Designing a nanobody against a RidA family protein

A cysteine sits in a loop of our target, a RidA family protein, just ahead of a proline and an aspartate. That loop and the helices nearby are the setting for our nanobody. Every structure and binding outcome here is a computed prediction, with no measured affinity behind it.

Here is the target: MKALAPQSIAAPFGHYSHGIAAGPVVVTSGQLALCPDGSIPEGVEAQADFVFAALRAILAEDGLDFSDVLRFSSFVTRREDMKGYMAARDRACAGLAVKPASTLMIVSGFTRPEFLVEIEALALRRG

And here is the starting nanobody: QVQLVESGGGLVQPGRSLRLSCAASGYDIKYELMAWYRQAPGKQRELVASILSDRTIYYADSVKGRFTISRDNGKNTVYLQMNSLKPEDTAVYYCNVVGFKYWGQGTQVTVSS

Structure prediction before any mutation:
């Protein structure tokens, strides 16, 4: 197994990896919108845009992009934030010939109350 | 075809300023986390600054207070204003969308007396 550790995003909060590659399978940890300087974008849509950028950076460590993603699993903390998340997701996937599978759930919260969204990806290297 | 073209580098004395530009074509960068990186000879490429929006900006500690990243979405362009330049800022500077695997040629910045 290989850990994926892009320099362009904040280091993990603890003893885990941003991503793991094993054979054709690549998975990411759930990403939160924490900038390297400790700041958090305001609002679910800006946070989701940031998180999708972080997911791109993790996948790129193994030469992958969103066309390799099979599923995004996404979690928001409030029902009213579903629309803002979906706007960000639709932009992130707009150029893809085949859109990934999607799960979206409402959860009670994340490690800090300012985080409104968390997203993880499951990807498959093809060829 | 997506193209990111860096410009504005040059040879300057310590304490002077330069403004780098990164013009994108074939791709709308409005919603992307855009970044400037630099690579000195024999070293790994390092993140210098990134911008998602006017409220979501990161600076490496080595440049904080001296460099300012900005974007003009109408021109599909990202800028790096570099003030109070030091010899350790000497590097090839690159811009990219965070996570993209293809890199342009960059623009050389050399700070020497």
């Amino acid at each position: 197994m290989k850990a994926l550790a892009p320099q362009s995003i904040a280091a993990p909060f603890g003893h885990y990896s941003h991503g793991i590659a094993a054979g054709p399978v690549v998975v990411t940890s759930g990403q939160l919108a924490l900038c390297p300087d400790g700041s958090i974008p305001e609002g679910v849509e800006a946070q989701a845009d940031f998180v999708f950028a972080a997911l791109r950076a993790i996948l790129a460590e193994d030469g992958l992009d969103f066309s390799d993603v099979l599923r995004f699993s996404s979690f928001v903390t409030r029902r009213e934030d579903m629309k803002g998340y979906m706007a960000a997701r639709d932009r992130a996937c707009a150029g893809l010939a085949v859109k990934p599978a999607s799960t979206l759930m409402i959860v009670s919260g994340f490690t800090r109350p300012e985080f409104l969204v968390e997203i993880e990806a499951l990807a498959l290297r093809r060829g | 075809q997506v193209q990111l073209v860096e410009s504005g580098g040059g040879l300057v004395q310590p304490g002077r300023s330069l403004r780098l530009s990164c013009a994108a074509s074939g791709y709308d960068i409005k919603y992307e986390l855009m970044a400037w990186y630099r690579q000195a000879p024999g070293k790994q490429r390092e993140l210098v600054a990134s911008i998602l929006s006017d409220r979501t900006i990161y600076y490496a500690d080595s440049v904080k207070g001296r460099f300012t990243i900005s974007r003009d979405n109408g021109k599909n362009t990202v800028y790096l204003q570099m003030n109070s330049l030091k010899p350790e800022d000497t590097a090839v500077y690159y811009c990219n969308v965070v996570g993209f695997k293809y890199w342009g040629q960059g623009t050389q910045v050399t700070v020497s007396s």

Residues are numbered sequentially along each chain, not by an antibody scheme. Every change is made in the binder, on the best design so far, which we call the reference. We begin without a dependable model of how the two proteins meet.

1. When you put isoleucine in place of both Thr56 in CDR2 and Val98 in CDR3, predicted affinity for the target falls. Both side chains become larger and greasier, but neither binder settles into a reliable pose, so contacts cannot tell us why. We keep the starting design.

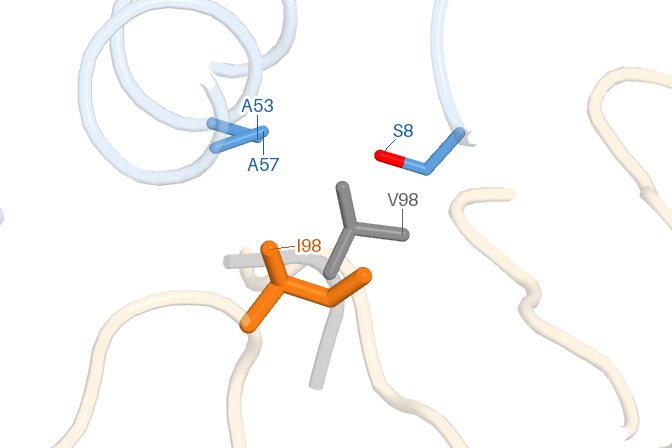
Isoleucine in place of Val98 near target Ser8, Ala53 and Ala57, with the old side chain gray, the new one orange and target residues blue. Each close-up shows one of several predicted models, with close polar atoms joined by dashes; the text counts only contacts that most of the models share.

2. The modelled interface, with methionine in place of Leu33 in CDR1 and valine in place of Thr56, is plausibly about as stable as before. These changes roughly preserve size, and the binder's placement remains uncertain. Neither is carried forward.

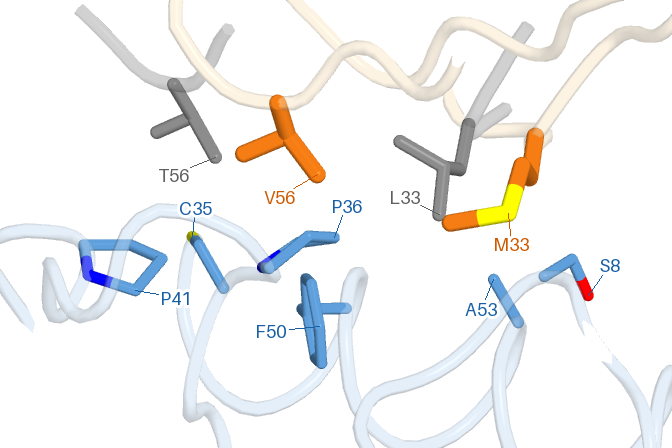
Methionine in place of Leu33 and valine in place of Thr56, with target Ser8, Pro36, Phe50 and Ala53.

3. With isoleucine in place of Tyr31 in CDR1 and serine in place of Arg55 in CDR2, the target is expected to be bound worse than by the reference. We lose a ring and a charge, but with no trustworthy pose on either side, the cause stays open.

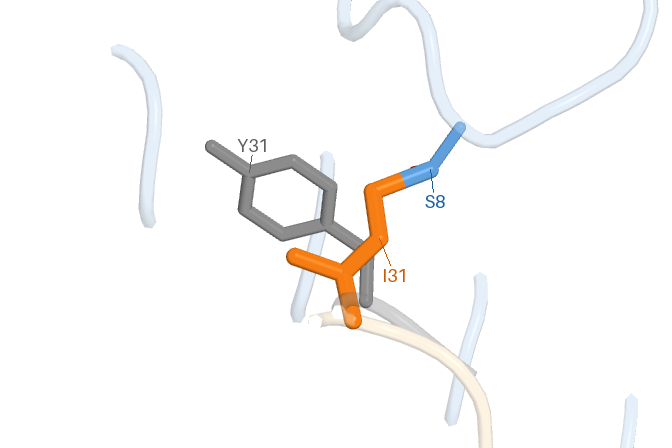
Isoleucine in place of Tyr31 near target Ser8, with the old binder laid onto the new pose.

4. The binder carrying tyrosine in place of Leu52 in CDR2 and serine in place of Lys101 in CDR3 outperforms the reference in predicted binding. A credible pose appears. Tyr52 lies against target Phe50 and Ala53 and hydrogen-bonds to the Phe50 backbone, while Ser101 finds no lasting partner. A ring with a polar tip plausibly suits this helix, though the changes are not tested apart. This becomes the reference.

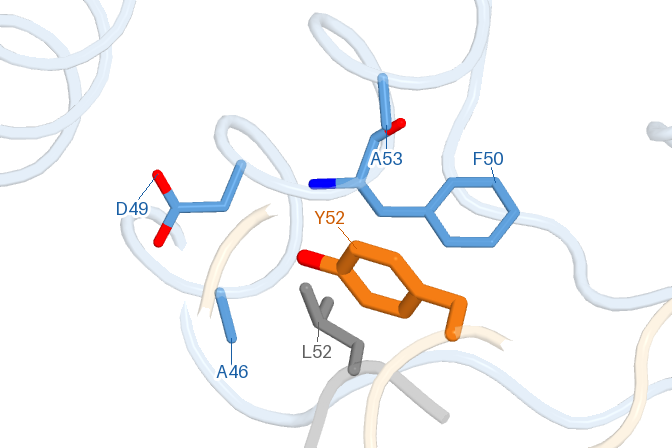
Tyrosine in place of Leu52, with target Ala46, Asp49, Phe50 and Ala53.

5. If histidine is introduced in place of Arg55, the predicted verdict is a large impairment. The arginine rests on target Cys35, forms a salt bridge with Asp37 and hydrogen-bonds to Ser39. With the shorter, mostly neutral histidine, the pose becomes unreliable, suggesting that this reference leans on those interactions. Arginine stays.

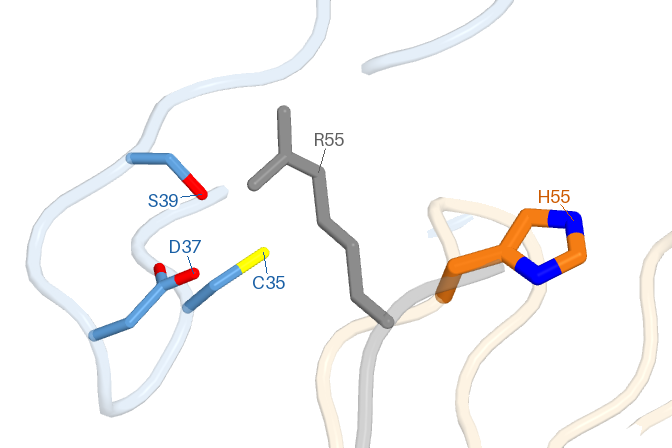
Histidine in place of Arg55, laid onto the earlier pose, with target Cys35, Asp37 and Ser39.

6. When you put serine in place of Arg55 and threonine in place of Ile57, computed affinity falls sharply. Both original CDR2 residues touch the target's cysteine loop, Ile57 at Pro36. Smaller side chains may leave that loop uncovered, and the model no longer places the binder with confidence. We keep neither.

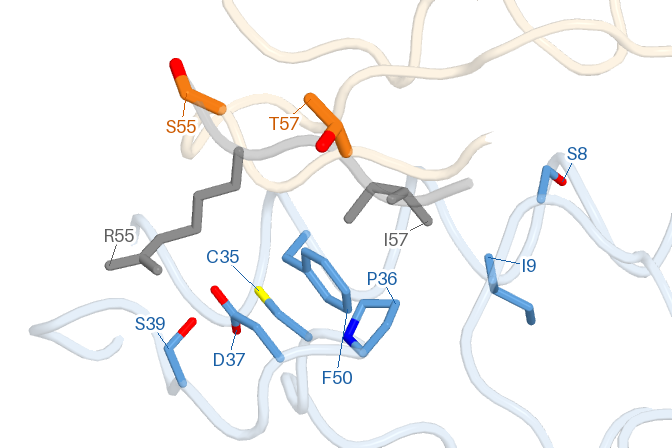
Serine in place of Arg55 and threonine in place of Ile57, laid onto the earlier pose, with target Cys35, Pro36, Asp37 and Ser39.

7. The modelled interface, with glutamate in place of Asp54 in CDR2 and arginine in place of Ser101, is plausibly far more stable. Position 54 has no steady contact before or after. Arg101, unlike the serine, forms salt bridges with target Asp65 and Asp68 and hydrogen-bonds to the Gly63 backbone. Its reach and charge suit that acidic patch, a likely explanation, though the changes come as a pair. Elsewhere, binder Thr56 takes over from Ile57 against target Pro36, Arg55 nestles closer to the loop, and Leu47 leaves target Ser8. Both changes enter the reference.

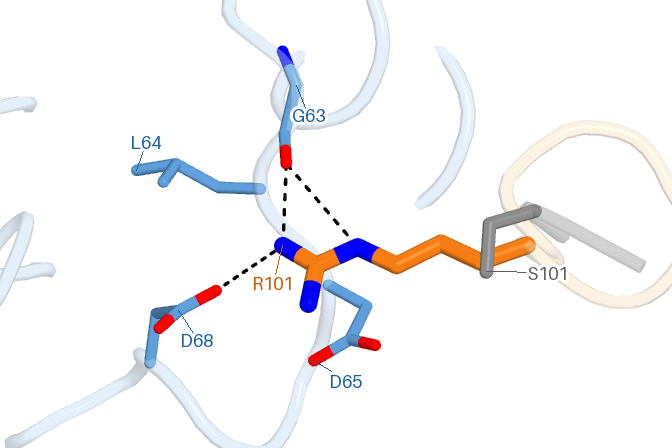
Arginine in place of Ser101, with target Gly63, Leu64, Asp65 and Asp68.

8. With tyrosine in place of Arg55 and proline in place of Val98, the target is expected to be bound far worse. The reference has Arg55 paired with target Asp37 and Val98 against target Ala57; the variant has no dependable pose. Tyrosine may fit the loop poorly, or proline may distort CDR3. Both are dropped.

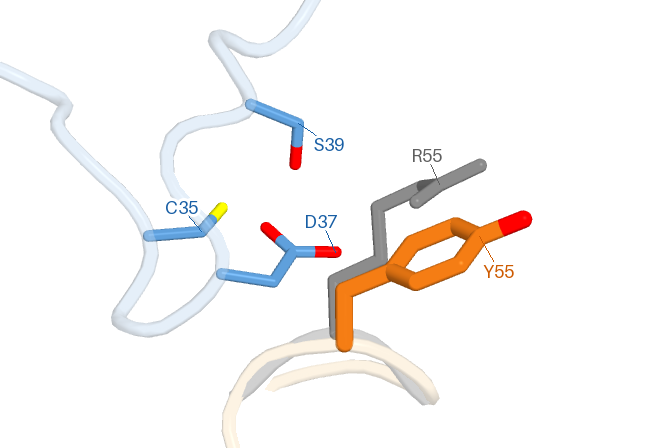
Tyrosine in place of Arg55, laid onto the earlier pose, with target Cys35, Asp37 and Ser39.

9. The binder carrying asparagine in place of Arg55 and leucine in place of Val98 falls far short of the reference in predicted binding. Asn55 still touches target Cys35 and Asp37 and hydrogen-bonds to Ser39, but the salt bridge is gone. Leu98 meets target Ala57 as valine does, while binder Leu33 shifts from target Ser8 to Ala53. The lost charge or the added bulk could be responsible, and the reference stands.

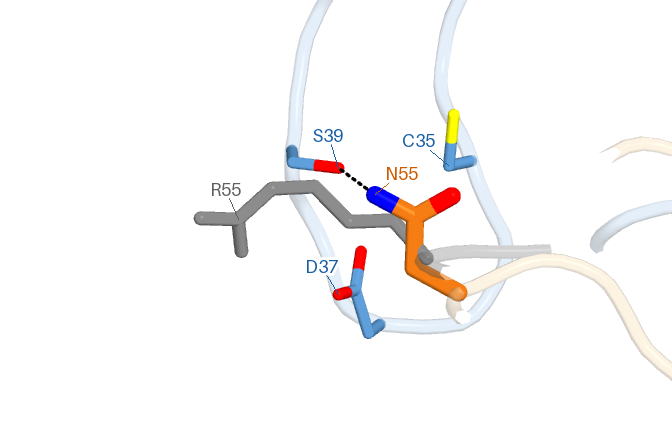
Asparagine in place of Arg55, with target Cys35, Asp37 and Ser39.

10. If aspartate is introduced in place of Gly99 in CDR3, the predicted verdict is a large impairment. Glycine only grazes target Arg56, Ala60 and Asp65, yet replacing it costs us a reliable pose. Perhaps there is no room for a side chain, or CDR3 needs glycine's flexibility. Glycine stays.

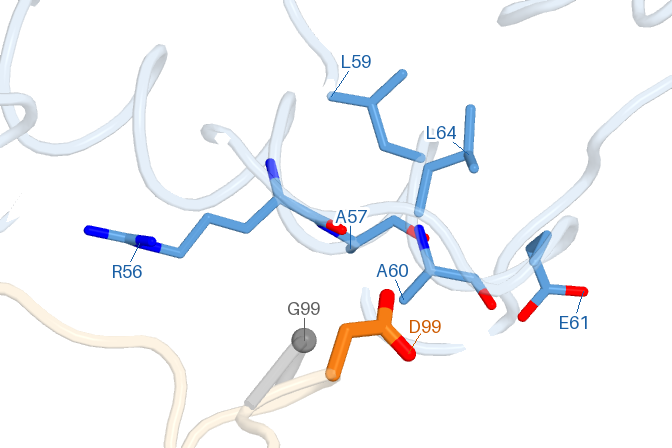
Aspartate in place of Gly99, laid onto the earlier pose, with target Arg56, Ala57, Ala60 and Leu64.

11. When you put histidine in place of Arg55 in the current reference, predicted affinity rises. His55 keeps contact with target Cys35 and Asp37 and trades the salt bridge for hydrogen bonds to Asp37 and Ser39. This is the very change that fares so poorly in design 5, but the binder now carries Glu54 and Arg101. Plausibly, with CDR3 anchored, a compact hydrogen-bonding ring can serve this loop without a charge. We adopt it.

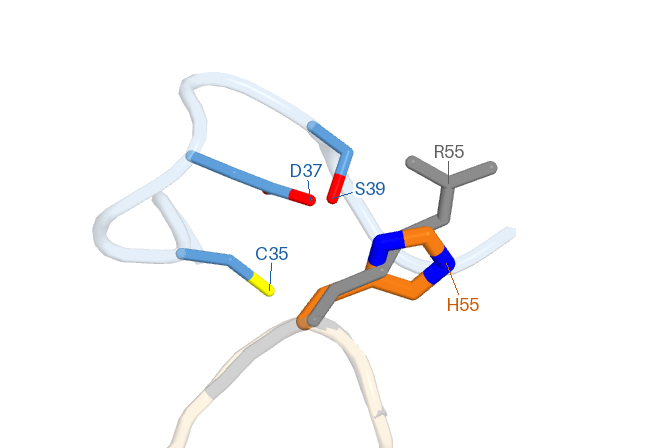
Histidine in place of Arg55, with target Cys35, Asp37 and Ser39.

12. The modelled interface, with lysine in place of Tyr52 and methionine in place of Gly99, is plausibly far less stable. We remove the ring that covers target Phe50 and Ala53 and add bulk where glycine skims the target. Either could explain why the pose turns uncertain, and we keep neither.

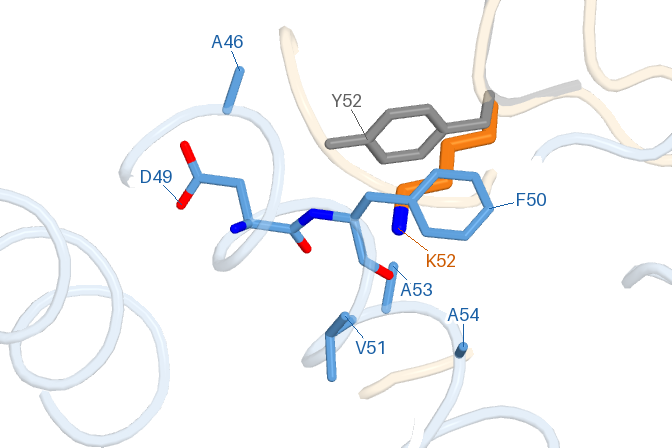
Lysine in place of Tyr52, laid onto the earlier pose, with target Asp49, Phe50 and Ala53.

13. With serine in place of Leu33 and phenylalanine in place of Tyr52, the target is expected to be bound worse. Phe52 still covers target Phe50 and Ala53 and adds Asp49, but has no hydroxyl for the backbone hydrogen bond. Ser33 gives up leucine's contact with target Ser8 and just brushes Ala53, although binder Tyr58 now reaches Ser8. Either loss may matter, and the reference stands.

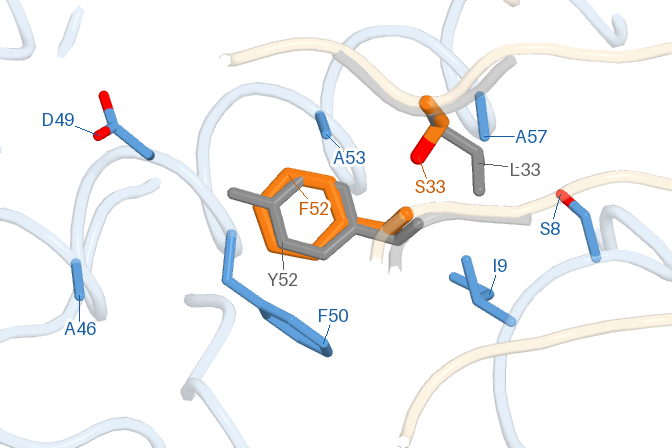
Phenylalanine in place of Tyr52 and serine in place of Leu33, with target Ser8, Asp49, Phe50 and Ala53.

14. The binder carrying serine in place of Tyr31 trails the reference in predicted binding. Tyrosine lies across target Asp49 and Arg91. Serine stays against Asp49 and gains a hydrogen bond to it, but no longer reaches Arg91. Apparently that bond does not repay the ring's broader coverage, so tyrosine stays.

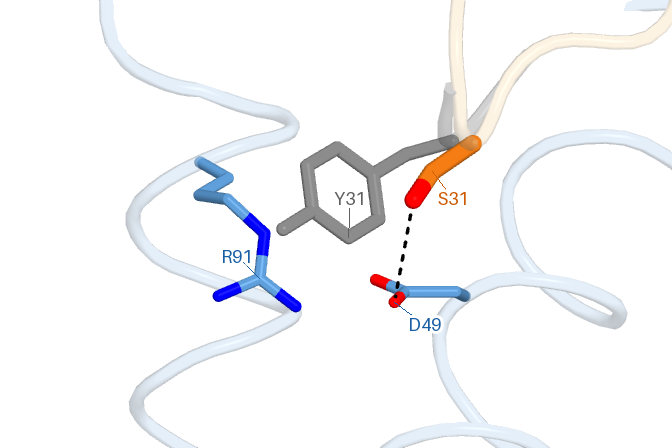
Serine in place of Tyr31, with target Asp49 and Arg91.

15. If tyrosine is introduced in place of both Ser50 and His55 in CDR2, the predicted verdict is a large impairment. Binder Ser50 only skims target Ser8, while His55 hydrogen-bonds to the cysteine loop. Large rings may crowd either spot, and no convincing pose remains. Both are dropped.

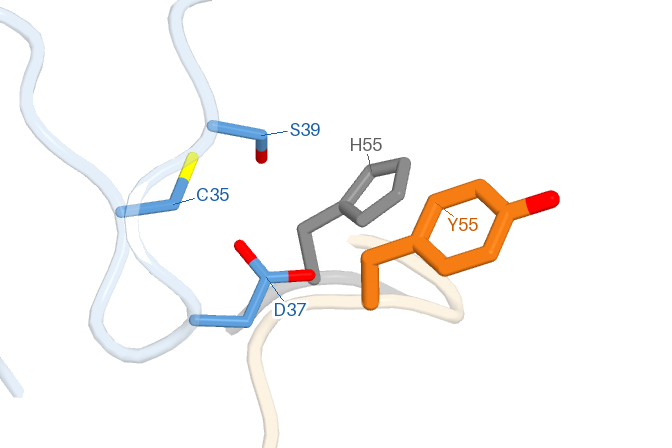
Tyrosine in place of His55, laid onto the earlier pose, with target Cys35, Asp37 and Ser39.

16. When you put phenylalanine in place of Tyr31 and asparagine in place of Tyr58 in CDR2, computed affinity falls. Phe31 preserves the contacts with target Asp49 and Arg91. Asn58 loses tyrosine's hydrogen bond and packing with target Gln7, and merely brushes Gln7 and Ser8. That points toward position 58, without isolating it.

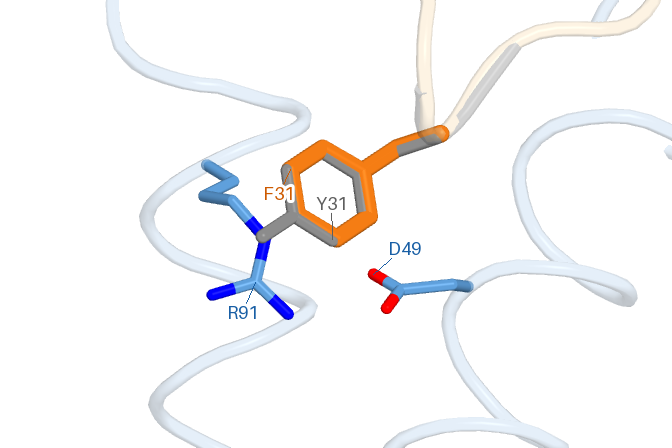
Phenylalanine in place of Tyr31, with target Asp49 and Arg91.

Design 11 is therefore the best overall, with a confidently modelled interface and far better predicted binding than the start. It carries Tyr52, Glu54, His55 and Arg101.

Here is its sequence: QVQLVESGGGLVQPGRSLRLSCAASGYDIKYELMAWYRQAPGKQRELVASIYSEHTIYYADSVKGRFTISRDNGKNTVYLQMNSLKPEDTAVYYCNVVGFRYWGQGTQVTVSS

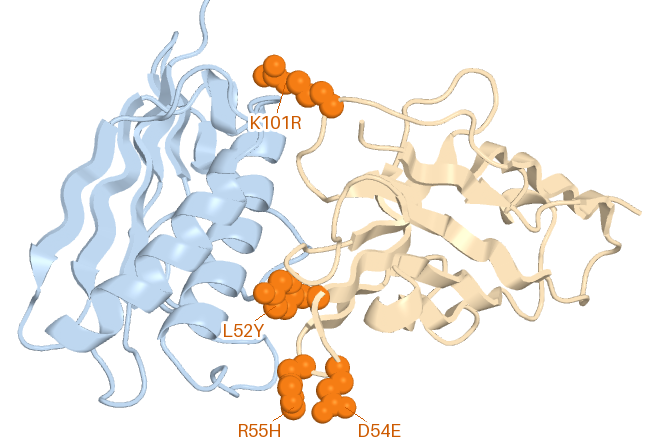
The whole final complex, with the target pale blue, the binder pale orange and side chains that differ from the start as orange spheres.

So what does this target want? The predictions favor a long, positive side chain at binder position 101, facing target Asp65 and Asp68, and tyrosine at 52, whose ring and hydroxyl both engage target Phe50. At the cysteine loop they favor a hydrogen-bonding residue at 55: histidine with Glu54 and Arg101 present, arginine without them. They also favor rings at 31 and 58, against target Arg91 and Gln7. Supporting contacts come from binder Glu32 and Phe100 at target Arg56, Leu33 at Ser8, Thr56 at Pro36 and Phe50, and Val98 at Ala57.

The predictions argue against replacing Gly99 or shrinking Tyr31. Less firmly, since these come in pairs, they discourage enlarging Ser50 or Val98, replacing Tyr52 or Tyr58, and putting serine, asparagine or tyrosine at 55.